Changing a minibinder against a bacterial nucleotidyltransferase domain protein

The target is a bacterial protein containing a polymerase beta nucleotidyltransferase domain, and the sequence used here may cover just one domain of it.

Target sequence: MKKINMEEIIHLFRVYPFIAAAYQFGSTVRSQEGPLSDLDIAILVEEERTPSAVDLLRIELLLAYELQKQLNMPEVDLIALNRQRLPLQYAVLRTGRLIYDANPKYRIRFTQKVIQAYLDFQPTLKLIDQFHTRGRLRRCGIL

Starting minibinder, 94 residues: MSVVERLRSGPEPGERELGRQLERVIEEERDPEERARRFSRLVFRYALRAGGSAEAFRYARELAEGLAEEEGPSEALEHLMEVLDEAIRRVEAQ

The two are predicted to dock like this:
């Protein structure tokens, strides 16, 4: 598993005071799918201090560029965790590696909300899966 | 010819993959603003994967312009083009 050297990149996150935390996810799992590990980073942003969704997109793209340049990695993907669907939020918070933690109070509150929402939603997901059991190749065990 | 069609029939595997990714977004995302943001991420990721050179960013900028013409005005695609212009300036200043 490839470890990110926090000392090399912490200053890139500190440029943006609304970034509460960052996680490495997915990239270490996908390291064997290509010639090099993909670096997947999820930032957690303080909503009240965050610019519009479009301005945040600009910052995501620039930050991914700076990370690629600083780490000399061929592919960097950076997302705002707050803007993702609930299952991805839960997966990153459950299995991702915390690599930056500038606002632990915000991070803990966000994590609690996501876990609660996911657990409340999970019985519905099981019911939906049961309805997908009939007649489809997906349901014949291909998934 | 649309941007997606050009990419899917392009000579490079990376172009064909990007074309498939953009097509999937069109099929799955009905909100035009979210669609434009997804396009922006995919196009920029393609440019980074192609090496993050000025040439890669210029090509990505051409793709972004084409997408904007096809989708209509979009703040996301405008921001993408601004980011690409900035990236080009940074690469060429070195």
């Amino acid at each position: 598993m490839k470890k990110i050297n926090m000392e090399e990149i912490i200053h890139l996150f500190r440029v943006y005071p609304f970034i509460a935390a960052a996680y490495q996810f997915g990239s270490t799992v996908r390291s064997q799918e290509g010639p090099l590990s993909d670096l997947d980073i999820a930032i957690l942003v303080e909503e009240e201090r965050t610019p519009s969704a479009v301005d945040l997109l600009r910052i995501e793209l620039l930050l991914a560029y700076e990370l690629q340049k600083q780490l000399n990695m061929p592919e960097v993907d950076l997302i705002a965790l707050n803007r993702q669907r609930l299952p991805l939020q839960y997966a990153v918070l459950r299995t991702g590696r915390l690599i930056y933690d500038a606002n632990p109070k915000y991070r803990i509150r966000f994590t609690q909300k996501v876990i609660q929402a996911y657990l409340d939603f999970q019985p519905t997901l099981k019911l939906i899966d049961q309805f997908h059991t009939r007649g489809r190749l997906r349901r014949c065990g291909i998934l | 010819m649309s941007v997606v069609e050009r990419l899917r029939s392009g000579p490079e595997p990376g172009e064909r993959e990007l074309g498939r990714q953009l097509e999937r977004v069109i099929e799955e995302e009905r909100d035009p603003e979210e669609r434009a943001r997804r396009f922006s991420r995919l196009v920029f990721r393609y440019a980074l994967r192609a090496g993050g050179s000025a040439e890669a960013f210029r090509y990505a900028r051409e793709l972004a312009e084409g997408l904007a013409e096809e989708e209509g005005p979009s703040e996301a695609l405008e921001h993408l083009m601004e980011v690409l212009d900035e990236a080009i300036r940074r690469v060429e200043a070195q």

The site is mostly helical. The target's Val54, Leu57, Leu61, Leu62 and Tyr65 offer a largely nonpolar surface, bordered by the charged Arg58, Glu60 and Glu66 and by a strand carrying Glu75 and Asp77. The binder meets it mainly with helices 3 and 5.

All structures and outcomes here are computed predictions, untested by experiment. Each design makes one change to the baseline, the best binder so far, which at first is the starting sequence.

1. Does p.Phe57Ile sacrifice binding strength? Result: Yes, a great deal of predicted strength is lost. In the baseline, Phe57 on binder helix 4 rests against the target's Tyr65. With isoleucine, the binder has no reliably predicted position on the target. Both side chains are hydrophobic, so the flat shape or longer reach of the ring probably matters. Phe57 stays.

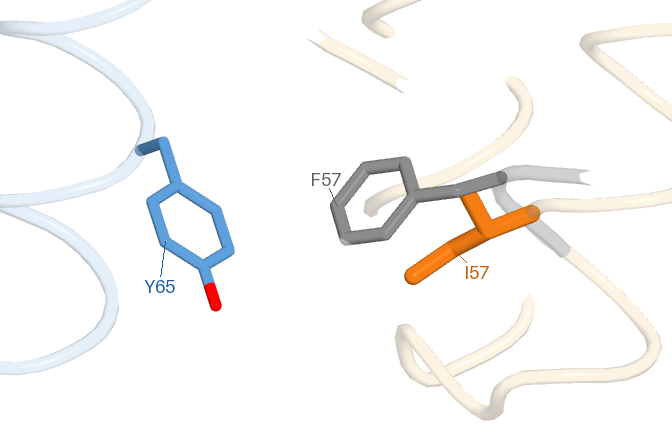
The p.Phe57Ile change beside target Tyr65, with the old side chain in gray, the new one in orange and the target in blue. These views use one predicted model apiece and draw its polar contacts as dashes; the text follows the consensus of the predictions, so the two can differ.

2. How should p.Arg90Ala rank against the baseline in binding the target? Result: Below it, by prediction. Arg90 on binder helix 5 forms a salt bridge with target Glu66, whereas alanine only grazes target Tyr65. A new bridge appears between binder Glu86 and target Arg58, but it apparently cannot make up for the lost one. The change is dropped.

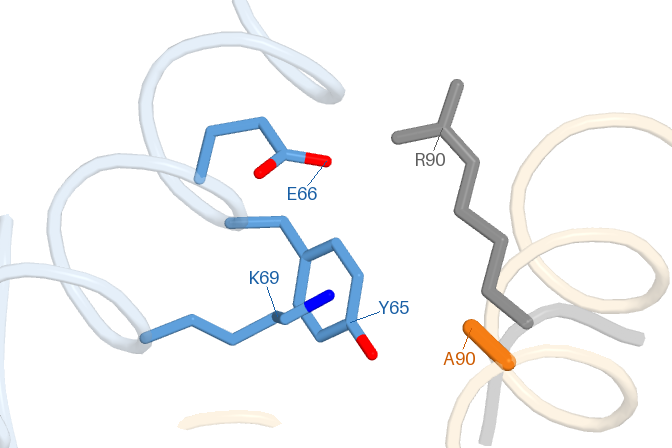
The p.Arg90Ala change with target Tyr65, Glu66 and Lys69.

3. Does p.Arg90Trp make the binder stickier to the target? Result: No, it is predicted to be far less sticky. Tryptophan offers a broad surface but no positive charge to pair with target Glu66, and the modelled complex becomes uncertain. Poorly accommodated bulk may add to the cost of losing the charge. The baseline stands.

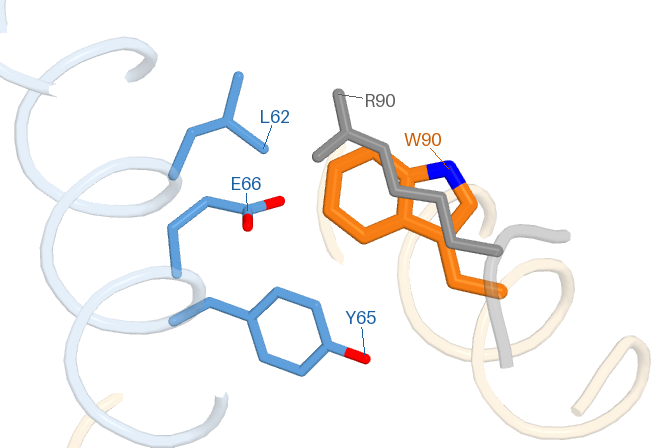
The p.Arg90Trp change with target Leu62, Tyr65 and Glu66.

4. Does p.Arg45Asn cost binding strength? Result: Yes, computed binding weakens. Arg45 on binder helix 3 lies against target Asp77 and forms a salt bridge with it. The shorter, neutral asparagine makes a hydrogen bond instead. Elsewhere, binder Leu48 loses its packing against target Tyr65, while binder Glu82 gains a bridge to target Arg58. A long, positive side chain seems better suited to this acidic strand, and Arg45 is retained.

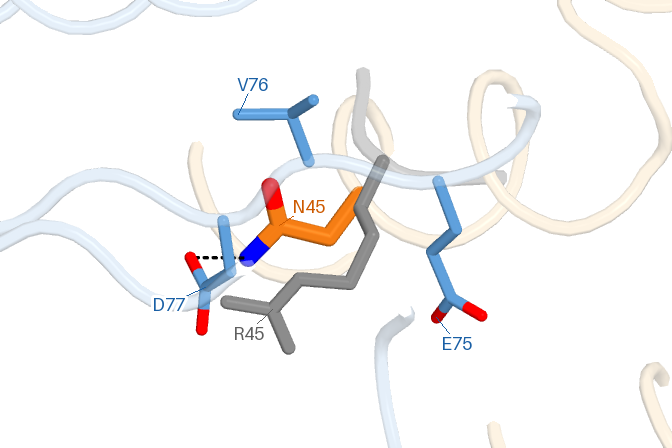
The p.Arg45Asn change with target Glu75, Val76 and Asp77.

5. Where does p.Arg90Val rank against the baseline? Result: Far below it in predicted binding. Valine cannot reproduce the salt bridge to target Glu66, and no dependable binding arrangement emerges. Its branching near the backbone also suits a helix poorly, which could be why it fares worse than alanine. The binder keeps Arg90.

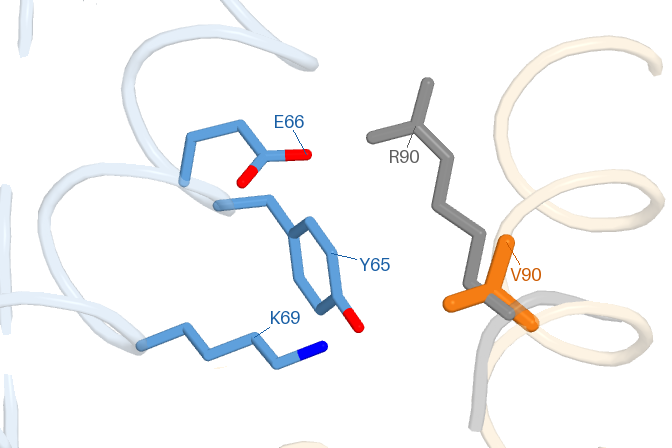
The p.Arg90Val variant laid onto the baseline's pose, with target Tyr65, Glu66 and Lys69.

6. Does p.Phe44Tyr make the binder stickier? Result: No, it is less sticky in the prediction. Phe44 on binder helix 3 nestles against target Leu61 and Tyr65. Tyrosine adds only a hydroxyl, yet the binder's placement becomes doubtful. Burying a polar group among nonpolar neighbors may be the cost, though there are no trustworthy new contacts to confirm it. Phe44 remains.

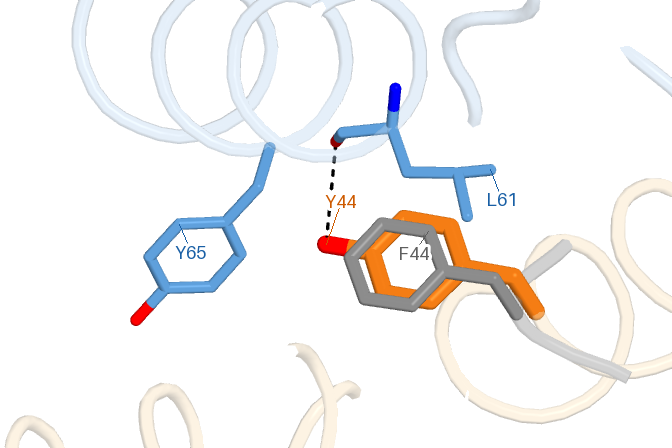
The p.Phe44Tyr change with target Leu61 and Tyr65.

7. Does p.Val83Leu sacrifice binding strength? Result: Yes, predicted strength falls. Val83 on binder helix 5 fits against target Arg58 and Leu62, while the leucine variant cannot be placed with confidence. Leucine is also nonpolar but reaches farther, so the space may be too snug for it. The change is set aside.

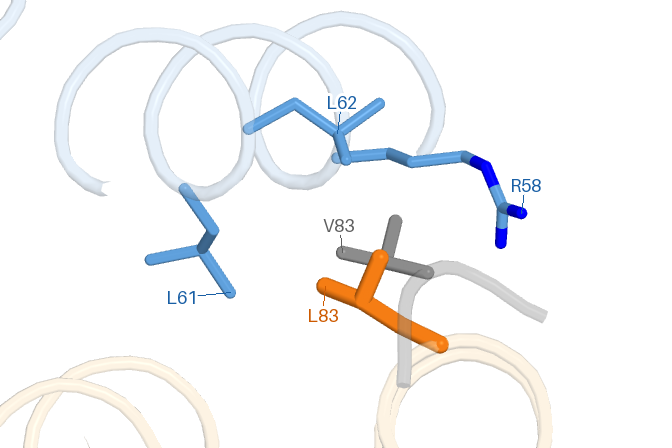
The p.Val83Leu change with target Arg58, Leu61 and Leu62.

8. How does p.Gln94Trp rank against the baseline? Result: Far below it in computed binding. Gln94, in the loop that ends the binder, only brushes target Lys69. With tryptophan there, it is unclear how the two proteins meet. So faint an original contact does not explain so large a loss. Gln94 is kept.

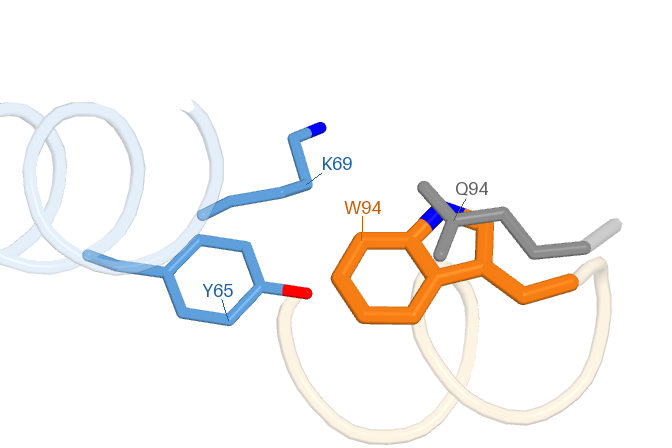
The p.Gln94Trp change with target Tyr65 and Lys69.

9. Does p.Arg37Phe make the binder stickier? Result: Yes, it is predicted to be stickier. Arg37 on binder helix 3 leans on target Leu57 alone. Phenylalanine keeps that contact and spreads onto target Ala53, Val54 and Arg83, while binder Ser40 also settles against Leu57. A neutral ring probably suits this mostly nonpolar patch, edged by a positive residue, better than arginine does. The change enters the baseline.

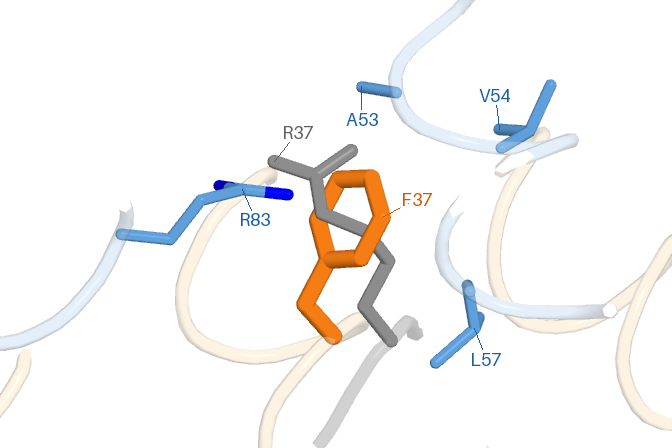
The p.Arg37Phe change with target Ala53, Val54, Leu57 and Arg83.

10. Does p.Gly52Ala give up binding strength? Result: No, modelled strength improves. Gly52 sits in a binder loop and makes no lasting contact with the target, whereas alanine reaches target Tyr65. The added methyl group may help through this packing, or by restraining a loop that glycine leaves flexible. The change is carried forward with p.Arg37Phe.

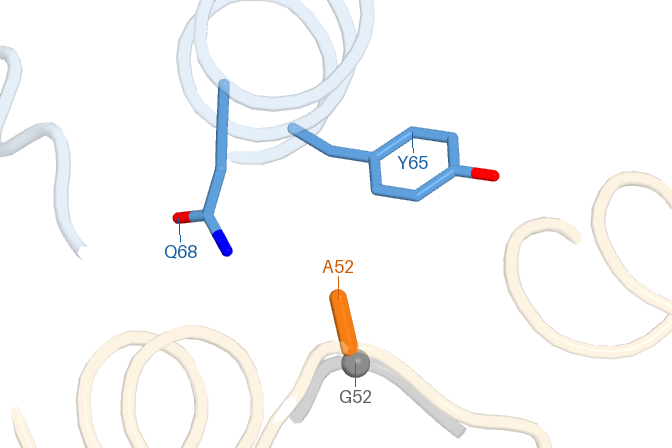
The p.Gly52Ala change with target Tyr65 and Gln68.

11. How should p.Ala87Val rank against the baseline? Result: Above it in predicted binding. Ala87 on binder helix 5 hardly reaches target Tyr65, and the larger valine packs against it. Binder Ala52 loses its own contact with that tyrosine, so the gain suggests that covering it from helix 5 is worth the trade. The baseline now holds p.Arg37Phe + p.Gly52Ala + p.Ala87Val.

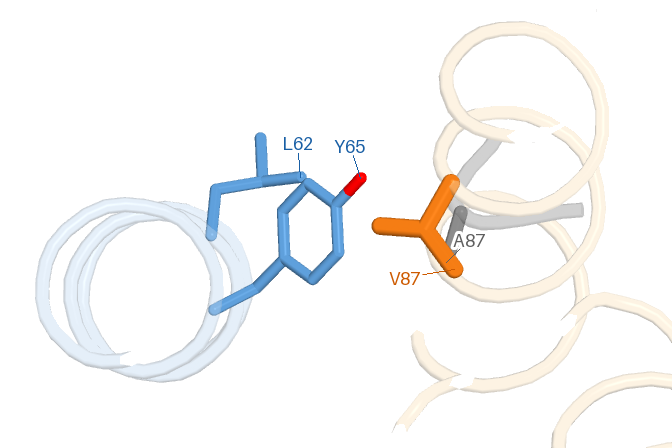
The p.Ala87Val change with target Leu62 and Tyr65.

12. Does p.His79Val make the binder stickier? Result: No, it is expected to be about equally sticky. In the baseline, His79 on binder helix 5 touches target Val54. Valine lies against target Leu57 and Arg58 instead. One patch of packing seems to replace another of similar value, and His79 stays.

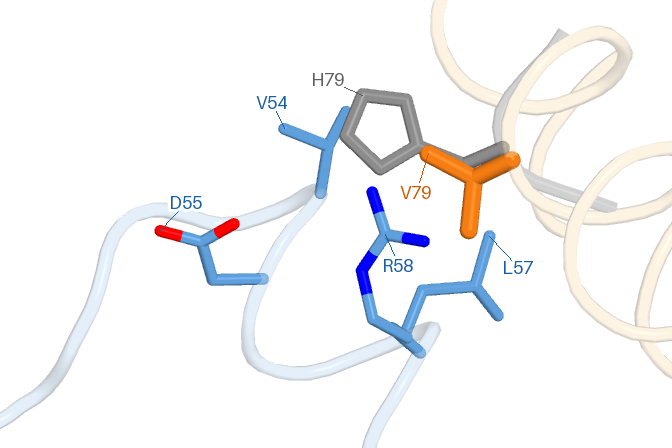
The p.His79Val change with target Val54, Asp55, Leu57 and Arg58.

13. Does p.Ile26Val sacrifice binding strength? Result: No, predicted strength is roughly preserved. Position 26 lies on binder helix 2, where neither residue has sustained contact with the target. Trimming one carbon there appears to matter little. A close approach between two positive residues, binder Arg45 and target Arg30, disappears without evident benefit. The baseline is unchanged.

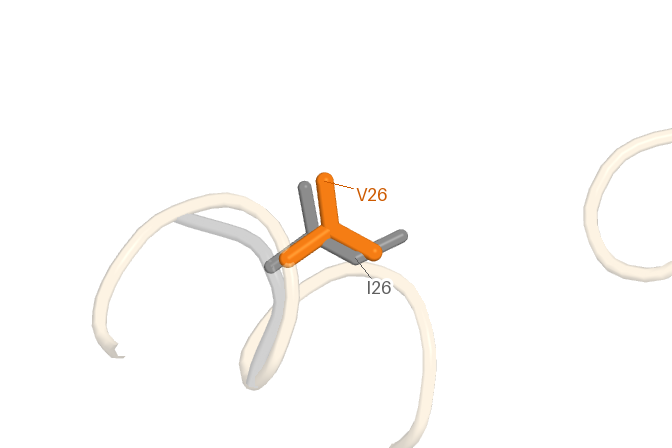
The p.Ile26Val change, with no target residue near enough to draw.

14. Where does p.Arg41Glu rank against the baseline? Result: Far below it in modelled binding. Arg41 on binder helix 3 lies across target Leu57 and forms a salt bridge with target Glu60, although it is also near the target's positive Arg83. Glutamate loses both the packing and the bridge, and puts a negative charge beside Glu60. Turning attraction into repulsion likely accounts for much of the drop. Arg41 is retained.

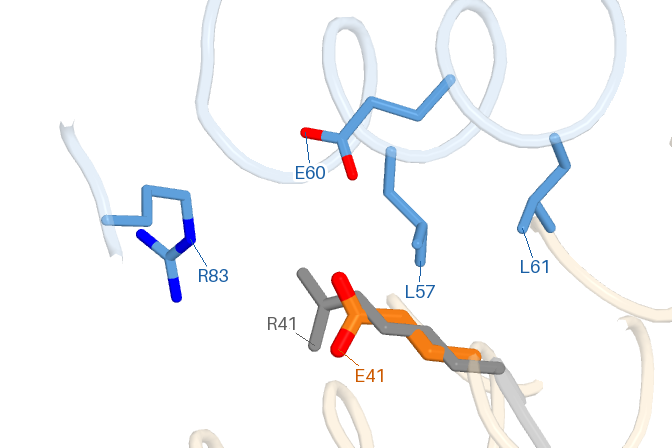
The p.Arg41Glu change with target Leu57, Glu60, Leu61 and Arg83.

15. Does p.Phe44Ser make the binder stickier? Result: No, it is computed to be much less sticky. Where the binder's phenylalanine spans target Leu61 and Tyr65, the small, polar serine just skims Leu61. Binder Ser40 and Leu48 pick up packing against target Leu57 and Leu61 respectively, and binder Arg49 bridges to target Asp38. These scattered gains apparently cannot replace a ring in the middle of the interface. The change is dropped.

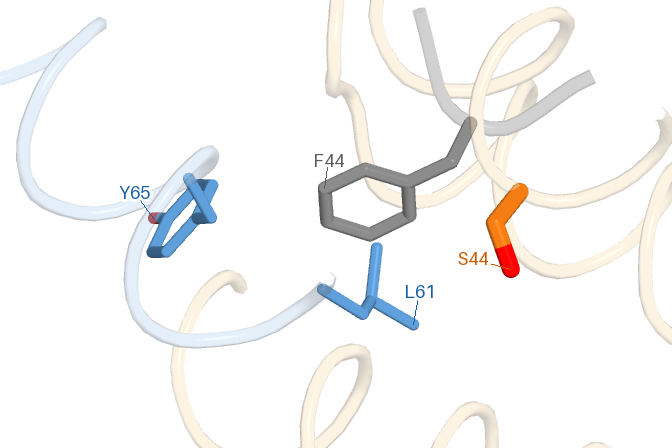
The p.Phe44Ser change with target Leu61 and Tyr65.

16. Does p.Val4Ile cost binding strength? Result: No, predicted strength stays about the same. Neither valine nor isoleucine at this position on binder helix 1 engages the target consistently. A conservative swap away from the interface plausibly has little to gain or lose, and Val4 remains.

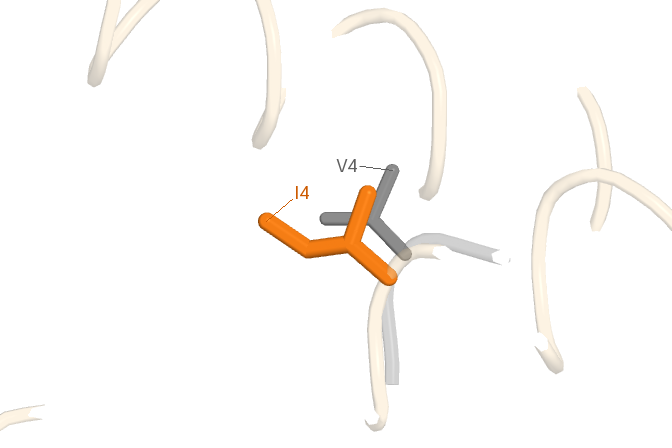
The p.Val4Ile change, with no target residue close enough to show.

17. How does p.Arg90Tyr rank against the baseline? Result: Below it in predicted binding. Tyrosine on binder helix 5 gives up the salt bridge to target Glu66 in return for packing against target Tyr65 and Lys69 and a hydrogen bond to that lysine. Binder Ala52 regains contact with Tyr65 as binder Val91 loses it. Even these new contacts fall short, which supports the inference that the charge pair is what matters at position 90. The baseline stands.

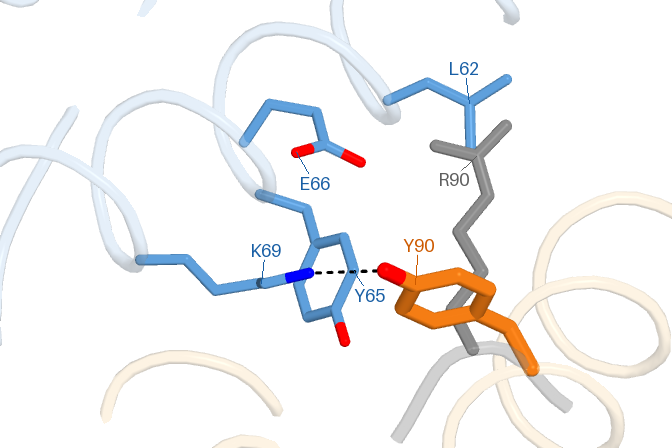
The p.Arg90Tyr change with target Leu62, Tyr65, Glu66 and Lys69.

18. Does p.Phe44Gln make the binder stickier? Result: No, it is predicted to be far less sticky. Glutamine on binder helix 3 still meets target Leu61 and adds a hydrogen bond to the backbone of target Leu57, but it no longer covers target Tyr65. Binder Leu48 gains packing against Leu61. Meanwhile, binder Glu34 loses its bridge to target Arg83, binder Phe37 slips off target Val54, and binder Arg90 nears the similarly charged target Arg58. Replacing the ring seems to unsettle the wider interface, and Phe44 is kept.

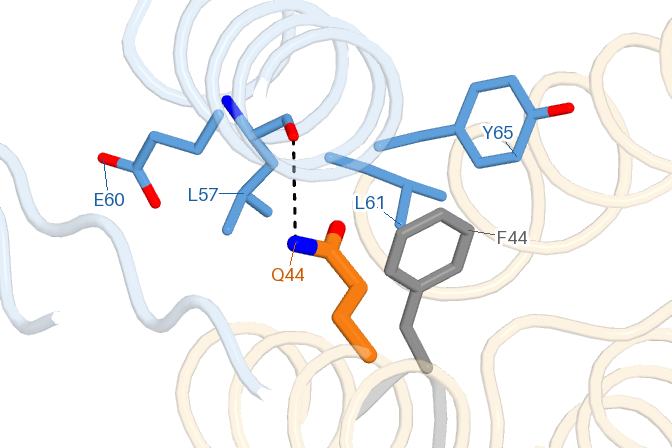
The p.Phe44Gln change with target Leu57, Glu60, Leu61 and Tyr65.

The best design overall is p.Arg37Phe + p.Gly52Ala + p.Ala87Val. Its predicted binding is far better than that of the starting binder, and its interface is modelled with confidence.

Final sequence: MSVVERLRSGPEPGERELGRQLERVIEEERDPEERAFRFSRLVFRYALRAGASAEAFRYARELAEGLAEEEGPSEALEHLMEVLDEVIRRVEAQ

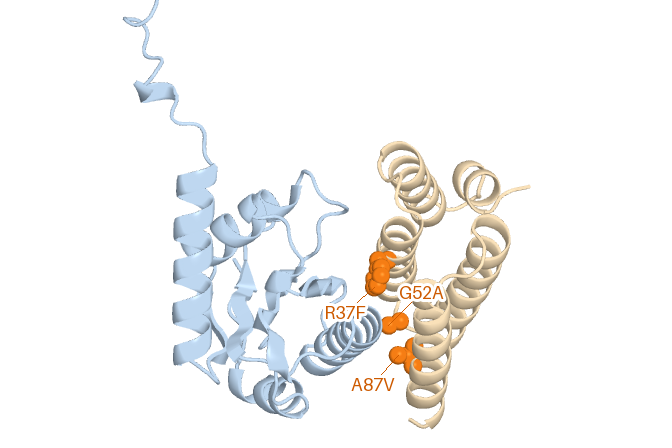
The whole final complex, with the target in pale blue, the binder in pale orange and the side chains that differ from the start as orange spheres.

Against this target, the predictions favor closely fitted nonpolar side chains along the helical surface. Binder Phe37 covers target Ala53, Val54 and Leu57, binder Phe44 spans target Leu61 and Tyr65, and binder Val83 meets target Arg58, Leu61 and Leu62. The binder's Leu48, Phe57, Val87 and Val91 also gather around Tyr65. Alanine is favored over glycine at binder position 52, although its contact with that tyrosine does not persist in the final design.

Around this center, the predictions favor long, positive side chains facing the target's acidic residues: binder Arg41 with Glu60, Arg45 with Asp77 and Arg90 with Glu66. Binder Arg49 also pairs with target Glu75, and binder Glu34 with target Arg83, though neither position is tested directly.

They disfavor removing or reversing the tested charge pairs, putting polar groups at binder position 44, trading the ring at 57 for isoleucine, and introducing leucine at 83 or tryptophan at 94. Conservative swaps away from the interface make little difference. The predicted gains come from adding nonpolar surface where the binder has little contact and no salt bridge to lose, though only with a side chain that fits.